# Designing a minibinder against the UPF0301 protein HKN88_07455

The target is HKN88_07455, a UPF0301 family protein from Pseudomonadota, and the sequence used may be one domain of it. Its site spreads across helices, strands and connecting loops, mixing nonpolar side chains with charged ones and exposed backbone.

Target sequence: MQEGYLNNQLLIAMPQMHDPVFEKTVTLICEHNADGALGIVINRPIAISVGEVLQQLDLEYQGNEGNEPVLIGGPVASDRGFVLHRIDSDLNSEHGRWASSLDVSEQIRVTTSKDIMLAIANGSGPSQKAFALGYSGWEAGQLEEELLANAWLTAPCDTRILFEIPYAQRWEAAAQSIGIDLHNLSGDVGHA

Starting binder, with 63 residues and three helices: SFRDLTFDELARIGLERSLRRLLLGEPVDEEENREIRRLMREQQPEFGSVEDEDEFYRRYFGQ

Predicted complex (target, then binder):
């Protein structure tokens, strides 16, 4: 009964959701359990990159990593950054490489420690990654209530949506991955 | 002051402070950080937020 936690699932905002933070968003649930949930919005970029700030801080920056736009991961702790990244399963040395990590799945990790930022700056960081500022949090039972209220669709995590598909296309791509056309849910079309 | 800044300008400050704290060990003015967090939330009203942000963060990241 309580076995349906959404670890490594995408939350897809329903078209009728008008919350300014979550309207038309896709959120990766990084952890979901009886105590609550933590997620990162993956399709709200801002026009700055980690590389620009690293260069401003006069660190030895290679200039060809960290150039992706920073994602606004959610409204919580907006002065804290997170690196969402893939773990290459063929390289067992990646396990335990970063000092402060949360495992999302066997393929996906969120890392907050200094070591990953230094690696990105010198060109030895993860091959697929995104930097998020802030995160989304749910207290115990809150996400479950929102699901019962039909605020979200859920879909399995797809690393192409996470790291490859353009930000503006991710909302529709996530819905399409489970066979849903979001325009049919908006109610604008009504009867055909 | 921070009150006149756009969301993107506040986010840039947050990012810079995050990296200075993490990479350079620079202490942060906690009162200013709380104000930046508050202003960013005011410009984007919320669900998906929590009562004690630092306690919630420590729950998942141990800091």
């Amino acid at each position: 009964m309580q076995e349906g936690y959404l670890n490594n699932q995408l939350l897809i905002a329903m078209p009728q959701m008008h919350d300014p933070v979550f309207e038309k968003t896709v959120t990766l649930i990084c952890e979901h359990n009886a105590d609550g949930a933590l997620g990162i919005v993956i399709n709200r970029p801002i026009a700055i990159s980690v590389g620009e700030v690293l260069q401003q801080l006069d660190l030895e920056y290679q200039g060809n990593e960290g150039n992706e736009p920073v994602l606004i991961g959610g409204p919580v702790a907006s002065d804290r950054g997170f690196v969402l990244h893939r773990i290459d399963s063929d390289l067992n040395s990646e396990h335990g490489r970063w000092a402060s990590s949360l495992d999302v799945s066997e393929q996906i990790r969120v890392t907050t420690s200094k070591d990953i930022m230094l690696a990105i700056a010198n060109g030895s960081g993860p091959s697929q990654k995104a930097f998020a500022l802030g995160y989304s949090g749910w207290e115990a039972g809150q996400l479950e209530e929102e699901l019962l209220a039909n605020a979200w669709l859920t879909a399995p995590c797809d690393t192409r949506i996470l790291f490859e598909i353009p930000y503006a296309q991710r909302w529709e791509a996530a819905a399409q991955s489970i066979g849903i056309d979001l325009h049919n849910l908006s109610g604008d079309v009504g009867h055909a | 002051s921070f009150r006149d800044l756009t969301f993107d300008e506040l986010a840039r400050i947050g990012l810079e402070r995050s990296l200075r704290r993490l990479l350079l060990g620079e202490p942060v003015d906690e009162e200013e950080n709380r104000e930046i967090r508050r202003l960013m939330r005011e410009q984007q009203p919320e669900f998906g937020s929590v009562e004690d942000e630092d306690e919630f963060y420590r729950r998942y990241f141990g800091q």

Every structure and binding outcome here is computed, and none is measured. Each step modifies the best design so far and is compared with it. Residues belong to the binder unless assigned to the target.

## Step 1: Leu15 and Arg20

Replacing Leu15 with Pro and Arg20 with Gln is predicted to be strongly deleterious. The variant cannot be placed reliably on the target. In the starting design, Leu15 nestles among target Ile48, Val53, Phe131 and Leu133, while Arg20 lies against target Leu57. Proline probably disrupts helix 1 as well as this nonpolar contact, though Gln20 may contribute.

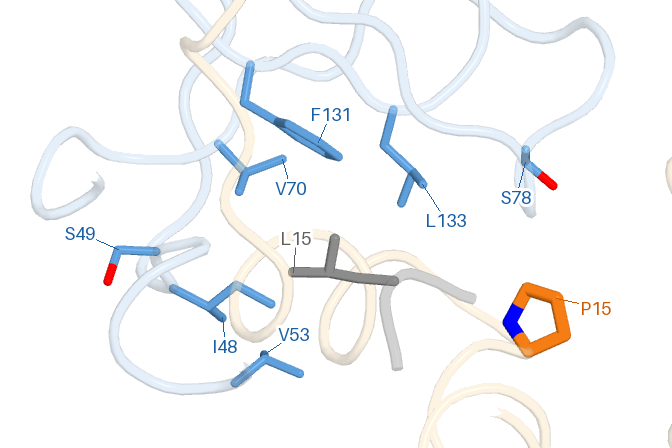
Leu15 to Pro overlaid on the earlier pose near target Ile48, Val53, Phe131 and Leu133, with the old side chain gray, the new one orange and target residues blue. The close-ups each come from a single predicted structure, whose polar contacts are dashed; only those that persist from model to model count as bonds in the text.

## Step 2: Met40, Glu53 and Tyr60

The calculation strongly disfavors Met40 to Lys, Glu53 to Leu and Tyr60 to Trp. Again, no dependable pose emerges. Originally Met40 meets target Ser78, Tyr60 meets target Glu31 and Leu38, and Glu53 hydrogen-bonds to the backbone of target Ala77. A leucine side chain cannot make that bond, but any of the three could be responsible.

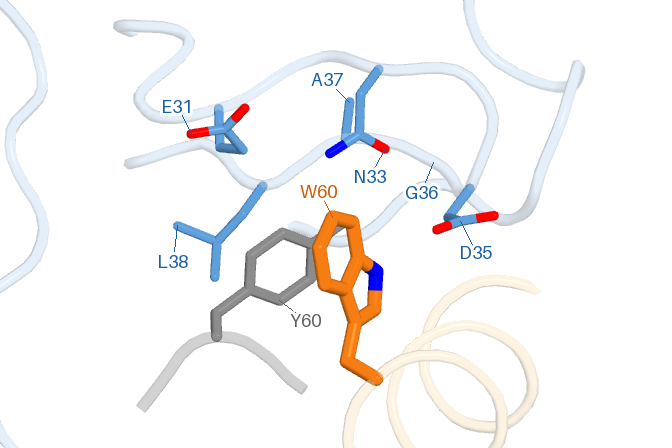
Tyr60 to Trp overlaid on the earlier pose, near target Glu31 and Leu38.

## Step 3: Leu15 and Ser49

Leu15 to Ala with Ser49 to Asn is predicted to diminish binding. Asn49 preserves the backbone hydrogen bond to target Gly137, whereas Ala15 only grazes target Val53 and Leu133. The likely cost is an underfilled nonpolar patch, so the starting design stands.

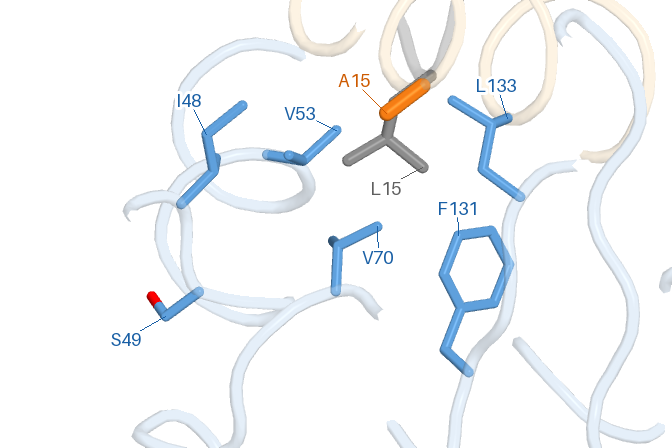
Leu15 to Ala beside target Ile48, Val53, Phe131 and Leu133.

## Step 4: Ser18, Glu46 and Ser49

Ser18 to Phe, Glu46 to Gly and Ser49 to Asn are together predicted to be beneficial. Position 18 in helix 1 trades a hydrogen bond to the backbone of target Gly81 for a ring lying against target Arg80, Gly81 and Phe131. Asn49 adds contact with target Pro75, while loop position 46 remains peripheral. Burial of the ring is a plausible source of the gain, although it is not tested alone. All three are carried forward.

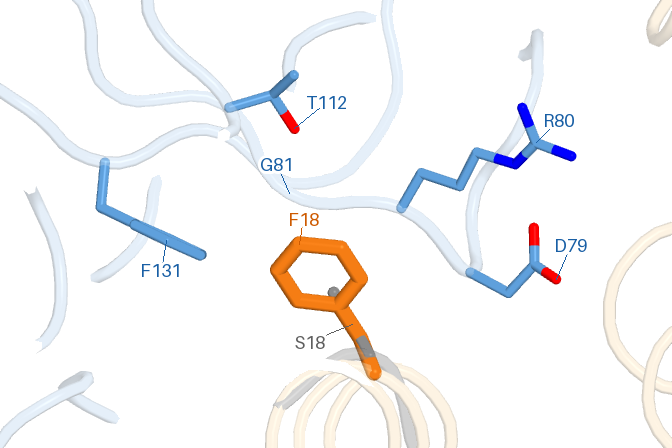
Ser18 to Phe beside target Arg80, Gly81 and Phe131.

## Step 5: Leu19 and Val50

Binding is predicted to diminish sharply with Leu19 to Ala and Val50 to Glu. Leu19 in helix 1 covers target Val53 and Met117, and alanine falls short. Loop residue Val50 sits against target Val76, Gly137, Trp138 and Glu139, but glutamate finds no lasting partner. Two nonpolar contacts go at once, and either loss could matter.

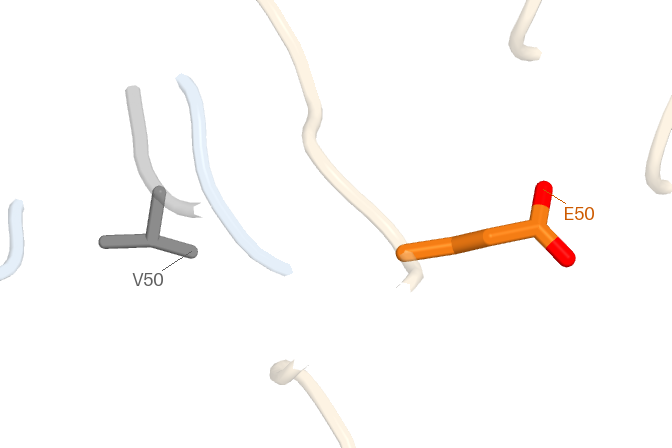
Val50 to Glu, with the old binder overlaid on the new pose and no target residue near enough to draw.

## Step 6: Gly48, Asn49 and Glu51

The loop replacements Gly48 to Ala, Asn49 to Leu and Glu51 to Leu are disfavored by the calculation. Positions 48 and 49 both lose their backbone hydrogen bonds to target Gly137, and position 51 stays marginal. Glycine and asparagine tolerate unusual backbone angles, which this loop may need to pair with the target strand.

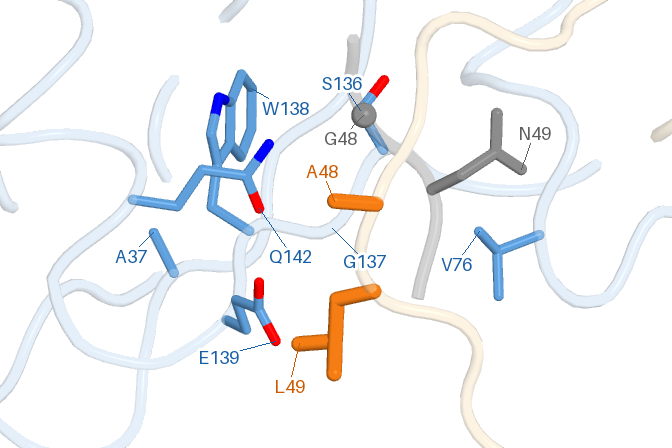
Asn49 to Leu and Gly48 to Ala near target Gly137, Glu139 and Gln142.

## Step 7: Arg20, Arg59 and Tyr60

Arg20 to Lys, Arg59 to Glu and Tyr60 to Arg are predicted to be deleterious as a set. Lys20 still meets target Leu57, and Arg60 gains a salt bridge with target Glu31. Glu59, however, gives up arginine's salt bridge with target Glu139 and its hydrogen bond to the backbone of target Asp35. Reversing a charge beside these acidic residues may outweigh the new pairing.

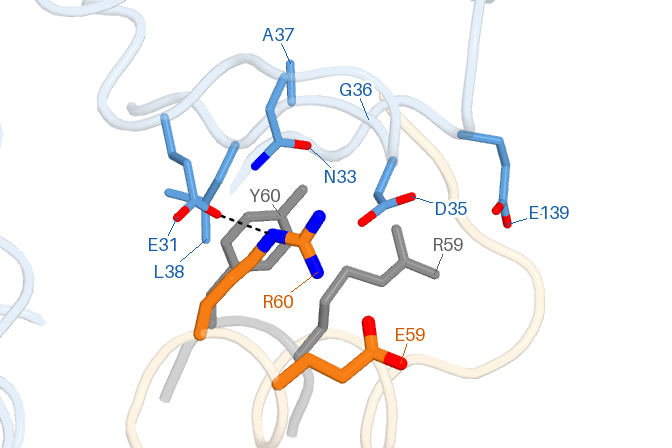
Tyr60 to Arg and Arg59 to Glu near target Glu31, Asp35, Leu38 and Glu139.

## Step 8: Leu15 and Phe56

Leu15 to Asp with Phe56 to Asp is strongly disfavored by the calculation. No credible complex is found. Leu15 normally fills its nonpolar patch, and Phe56 in helix 3 rests against target Leu38, Tyr135, Gly137 and Trp138. Burying a carboxylate in either place would presumably be costly.

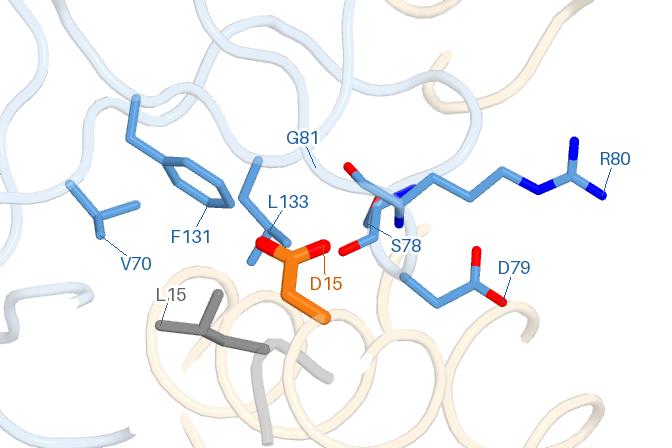
Leu15 to Asp overlaid on the earlier pose, near target Phe131 and Leu133.

## Step 9: Thr6 and Leu22

Changing Thr6 to Pro and Leu22 to Lys is predicted to boost binding. Position 6 makes no persistent target contact before or after. Lys22 in helix 1 retains leucine's contacts with target Lys114 and Met117, loses that with target Ser113, and adds a hydrogen bond to the backbone of target Thr112. Its long nonpolar stem and polar tip seem to suit this spot, though Pro6 could help indirectly. Both are kept.

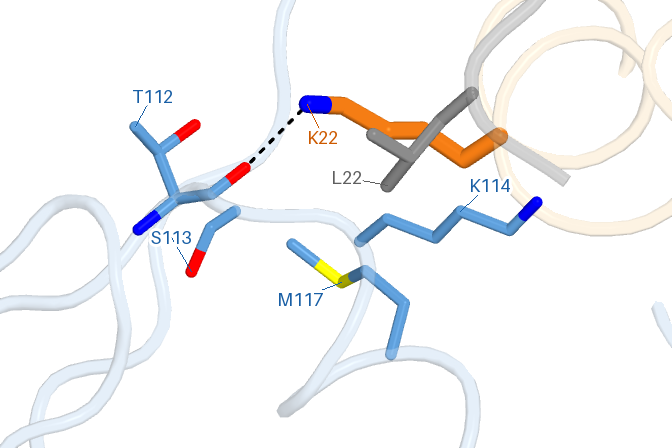
Leu22 to Lys beside target Thr112, Lys114 and Met117.

## Step 10: Ala11, Phe18 and Leu23

Ala11 to Leu, Phe18 to Trp and Leu23 to Arg are predicted to diminish binding greatly. Leu11 gains a firmer hold on target Ile72 and Leu133, but Trp18 loses target Arg80, Gly81 and Met117. Position 23 abandons target Leu59, Met117 and Leu118 for target Gln56 and Leu57. A bulkier ring and a new charge probably unsettle the nonpolar face of helix 1.

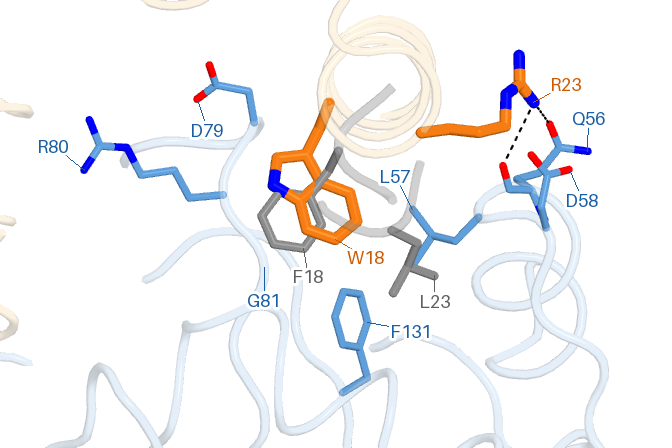
Phe18 to Trp and Leu23 to Arg near target Gln56, Leu57, Asp79 and Phe131.

## Step 11: Arg20, Lys22 and Phe56

The combination of Arg20 to Trp, Lys22 to Asp and Phe56 to Met is predicted to be highly deleterious. Trp20 simply keeps target Leu57 as its partner. The short Asp22 loses the bond to target Thr112 and the contact with target Met117, while Met56 no longer covers target Leu38. Lost reach at both positions may explain the drop.

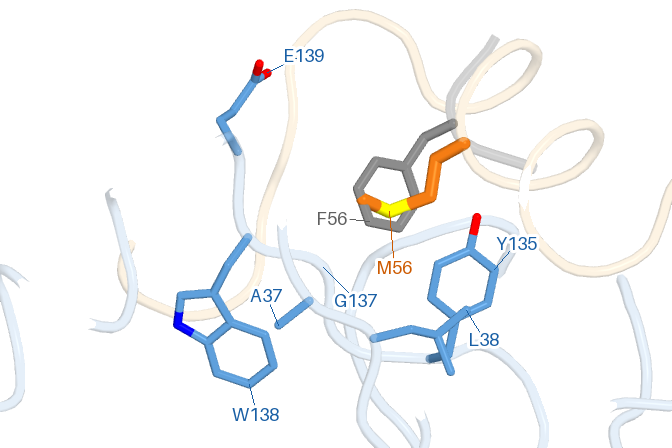
Phe56 to Met near target Leu38, Tyr135 and Gly137.

## Step 12: Ala11, Glu16 and Val50

The calculation heavily disfavors Ala11 to Leu, Glu16 to Met and Val50 to Lys. Leu11 reaches target Ile46 and Ile72, and Met16 adds target Gln56 to its neighbors, but Lys50 loses all of valine's steady contacts. Both charges at position 50 have now disengaged, suggesting a need for a compact nonpolar residue. Leu11 also remains suspect, having appeared in two disfavored variants.

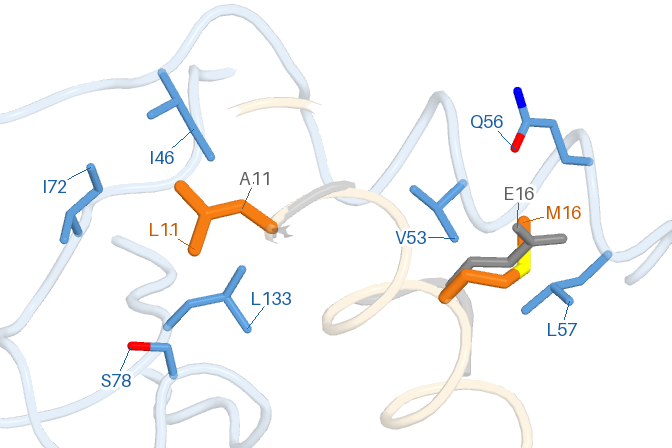
Glu16 to Met and Ala11 to Leu near target Ile46, Val53, Gln56, Leu57 and Ile72.

## Step 13: Arg12, Glu53 and Tyr57

Arg12 to Gln, Glu53 to Tyr and Tyr57 to Leu are predicted to diminish binding severely. Gln12 still touches target Ile48. In helix 3, however, position 53 lets go of target Val76 and Ala77, and position 57 of target Arg80 and Phe82. The trouble probably lies in this helix, where neither newcomer finds a stable partner.

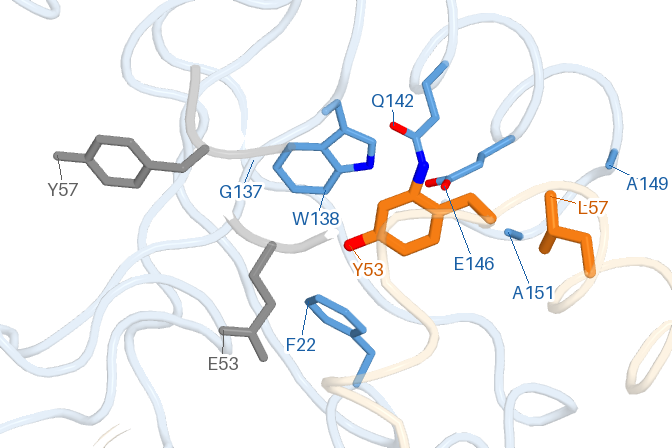
Glu53 to Tyr and Tyr57 to Leu, with the old binder overlaid on the new pose, near target Phe22, Trp138 and Glu146.

## Step 14: Phe47 and Phe56

Phe47 to Gln with Phe56 to Trp is favored by the calculation. Loop residue Gln47 keeps target Asp19 and Phe22, including a backbone hydrogen bond to the former, but sheds target Met17, Glu146, Ala151 and Trp152. Trp56 exchanges target Leu38 and Tyr135 for target Ala37, Trp138 and Glu139, retaining target Gly137. The broader ring may fit better, but the contacts do not clearly explain the gain. Both replacements join the best design so far.

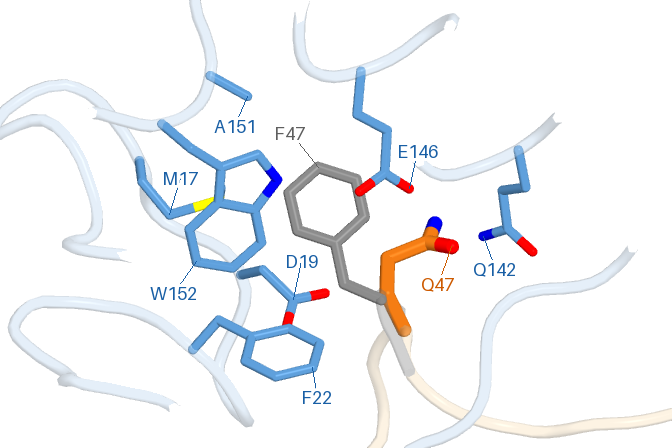
Phe47 to Gln near target Met17, Asp19, Phe22 and Trp152.

## Step 15: Phe18 and Gly46

A large loss of binding is predicted for Phe18 to Tyr with Gly46 to Trp. Tyr18 hydrogen-bonds to the backbone of target Gly81 but loses target Phe131. Trp46 gains target Val21, Pro75 and Val76, which glycine hardly engages. The added contacts do not account for the result; a shifted ring or a less flexible loop might.

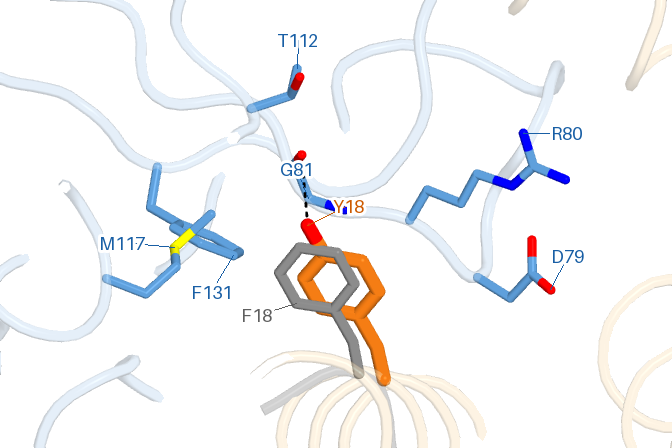
Phe18 to Tyr near target Arg80, Gly81, Met117 and Phe131.

## Step 16: Pro45, Gly48 and Glu53

Pro45 to Leu, Gly48 to Glu and Glu53 to Asp are predicted to be strongly deleterious. Leu45 gains target Val21 and Pro75, and Asp53 keeps target Val76 while hydrogen-bonding to the backbone of target Ala77. Glu48, however, loses the backbone bond to target Gly137. As in step 6, removing this glycine may distort the loop.

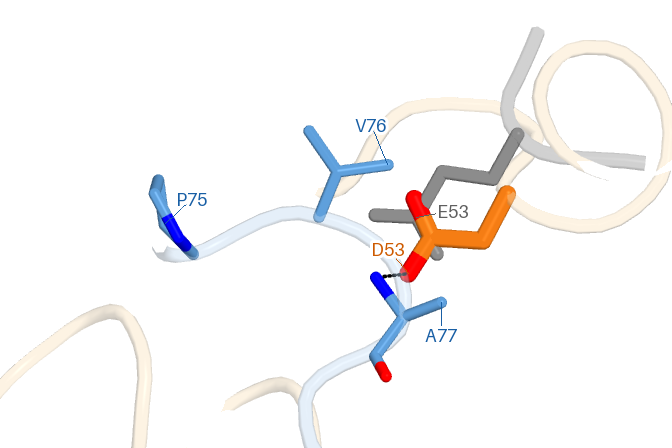
Glu53 to Asp beside target Pro75, Val76 and Ala77.

## The resulting design

The best design overall comes from step 14 and carries Pro6, Phe18, Lys22, Gly46, Gln47, Asn49 and Trp56. It is predicted to bind far better than the start, with a confidently modelled interface.

Final sequence: SFRDLPFDELARIGLERFLRRKLLGEPVDEEENREIRRLMREQQPGQGNVEDEDEWYRRYFGQ

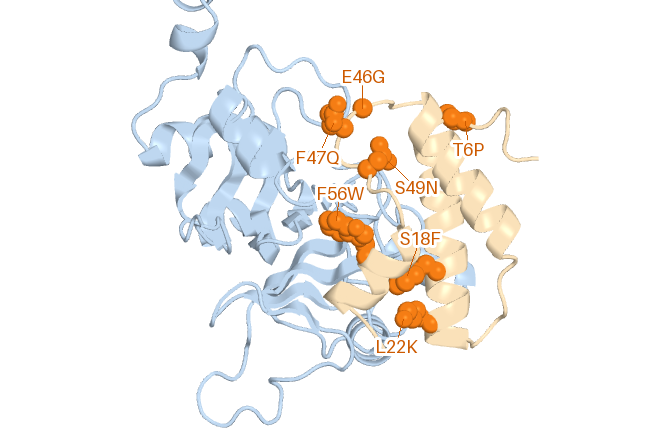
The final complex, with the target pale blue, the binder pale orange and side chains that differ from the start as orange spheres.

## What this target wants from a binder

These preferences are inferences, since every step changes several residues. In helix 1, the predictions favor leucines at 15, 19 and 23 against the nonpolar surface formed by target Val53, Leu59, Met117, Leu118, Phe131 and Leu133. They also favor Phe18 against target Phe131, and Lys22 reaching the backbone of target Thr112.

In the loop, they favor Gly48 for backbone pairing with target Gly137, and a compact nonpolar Val50 against target Val76. In helix 3, they favor Glu53 beside target Val76, Arg59 near target Asp35, and aromatic rings at 56, 57 and 60. These rings, with the untested Phe61, cover target Leu38, Phe82, Leu102 and Trp138.

The calculations argue against shortening or charging the helix 1 leucines, enlarging Phe18, replacing Gly48 and putting a charge at 50. Extra contacts alone are a poor guide, as several variants gain them and are still predicted to bind less well.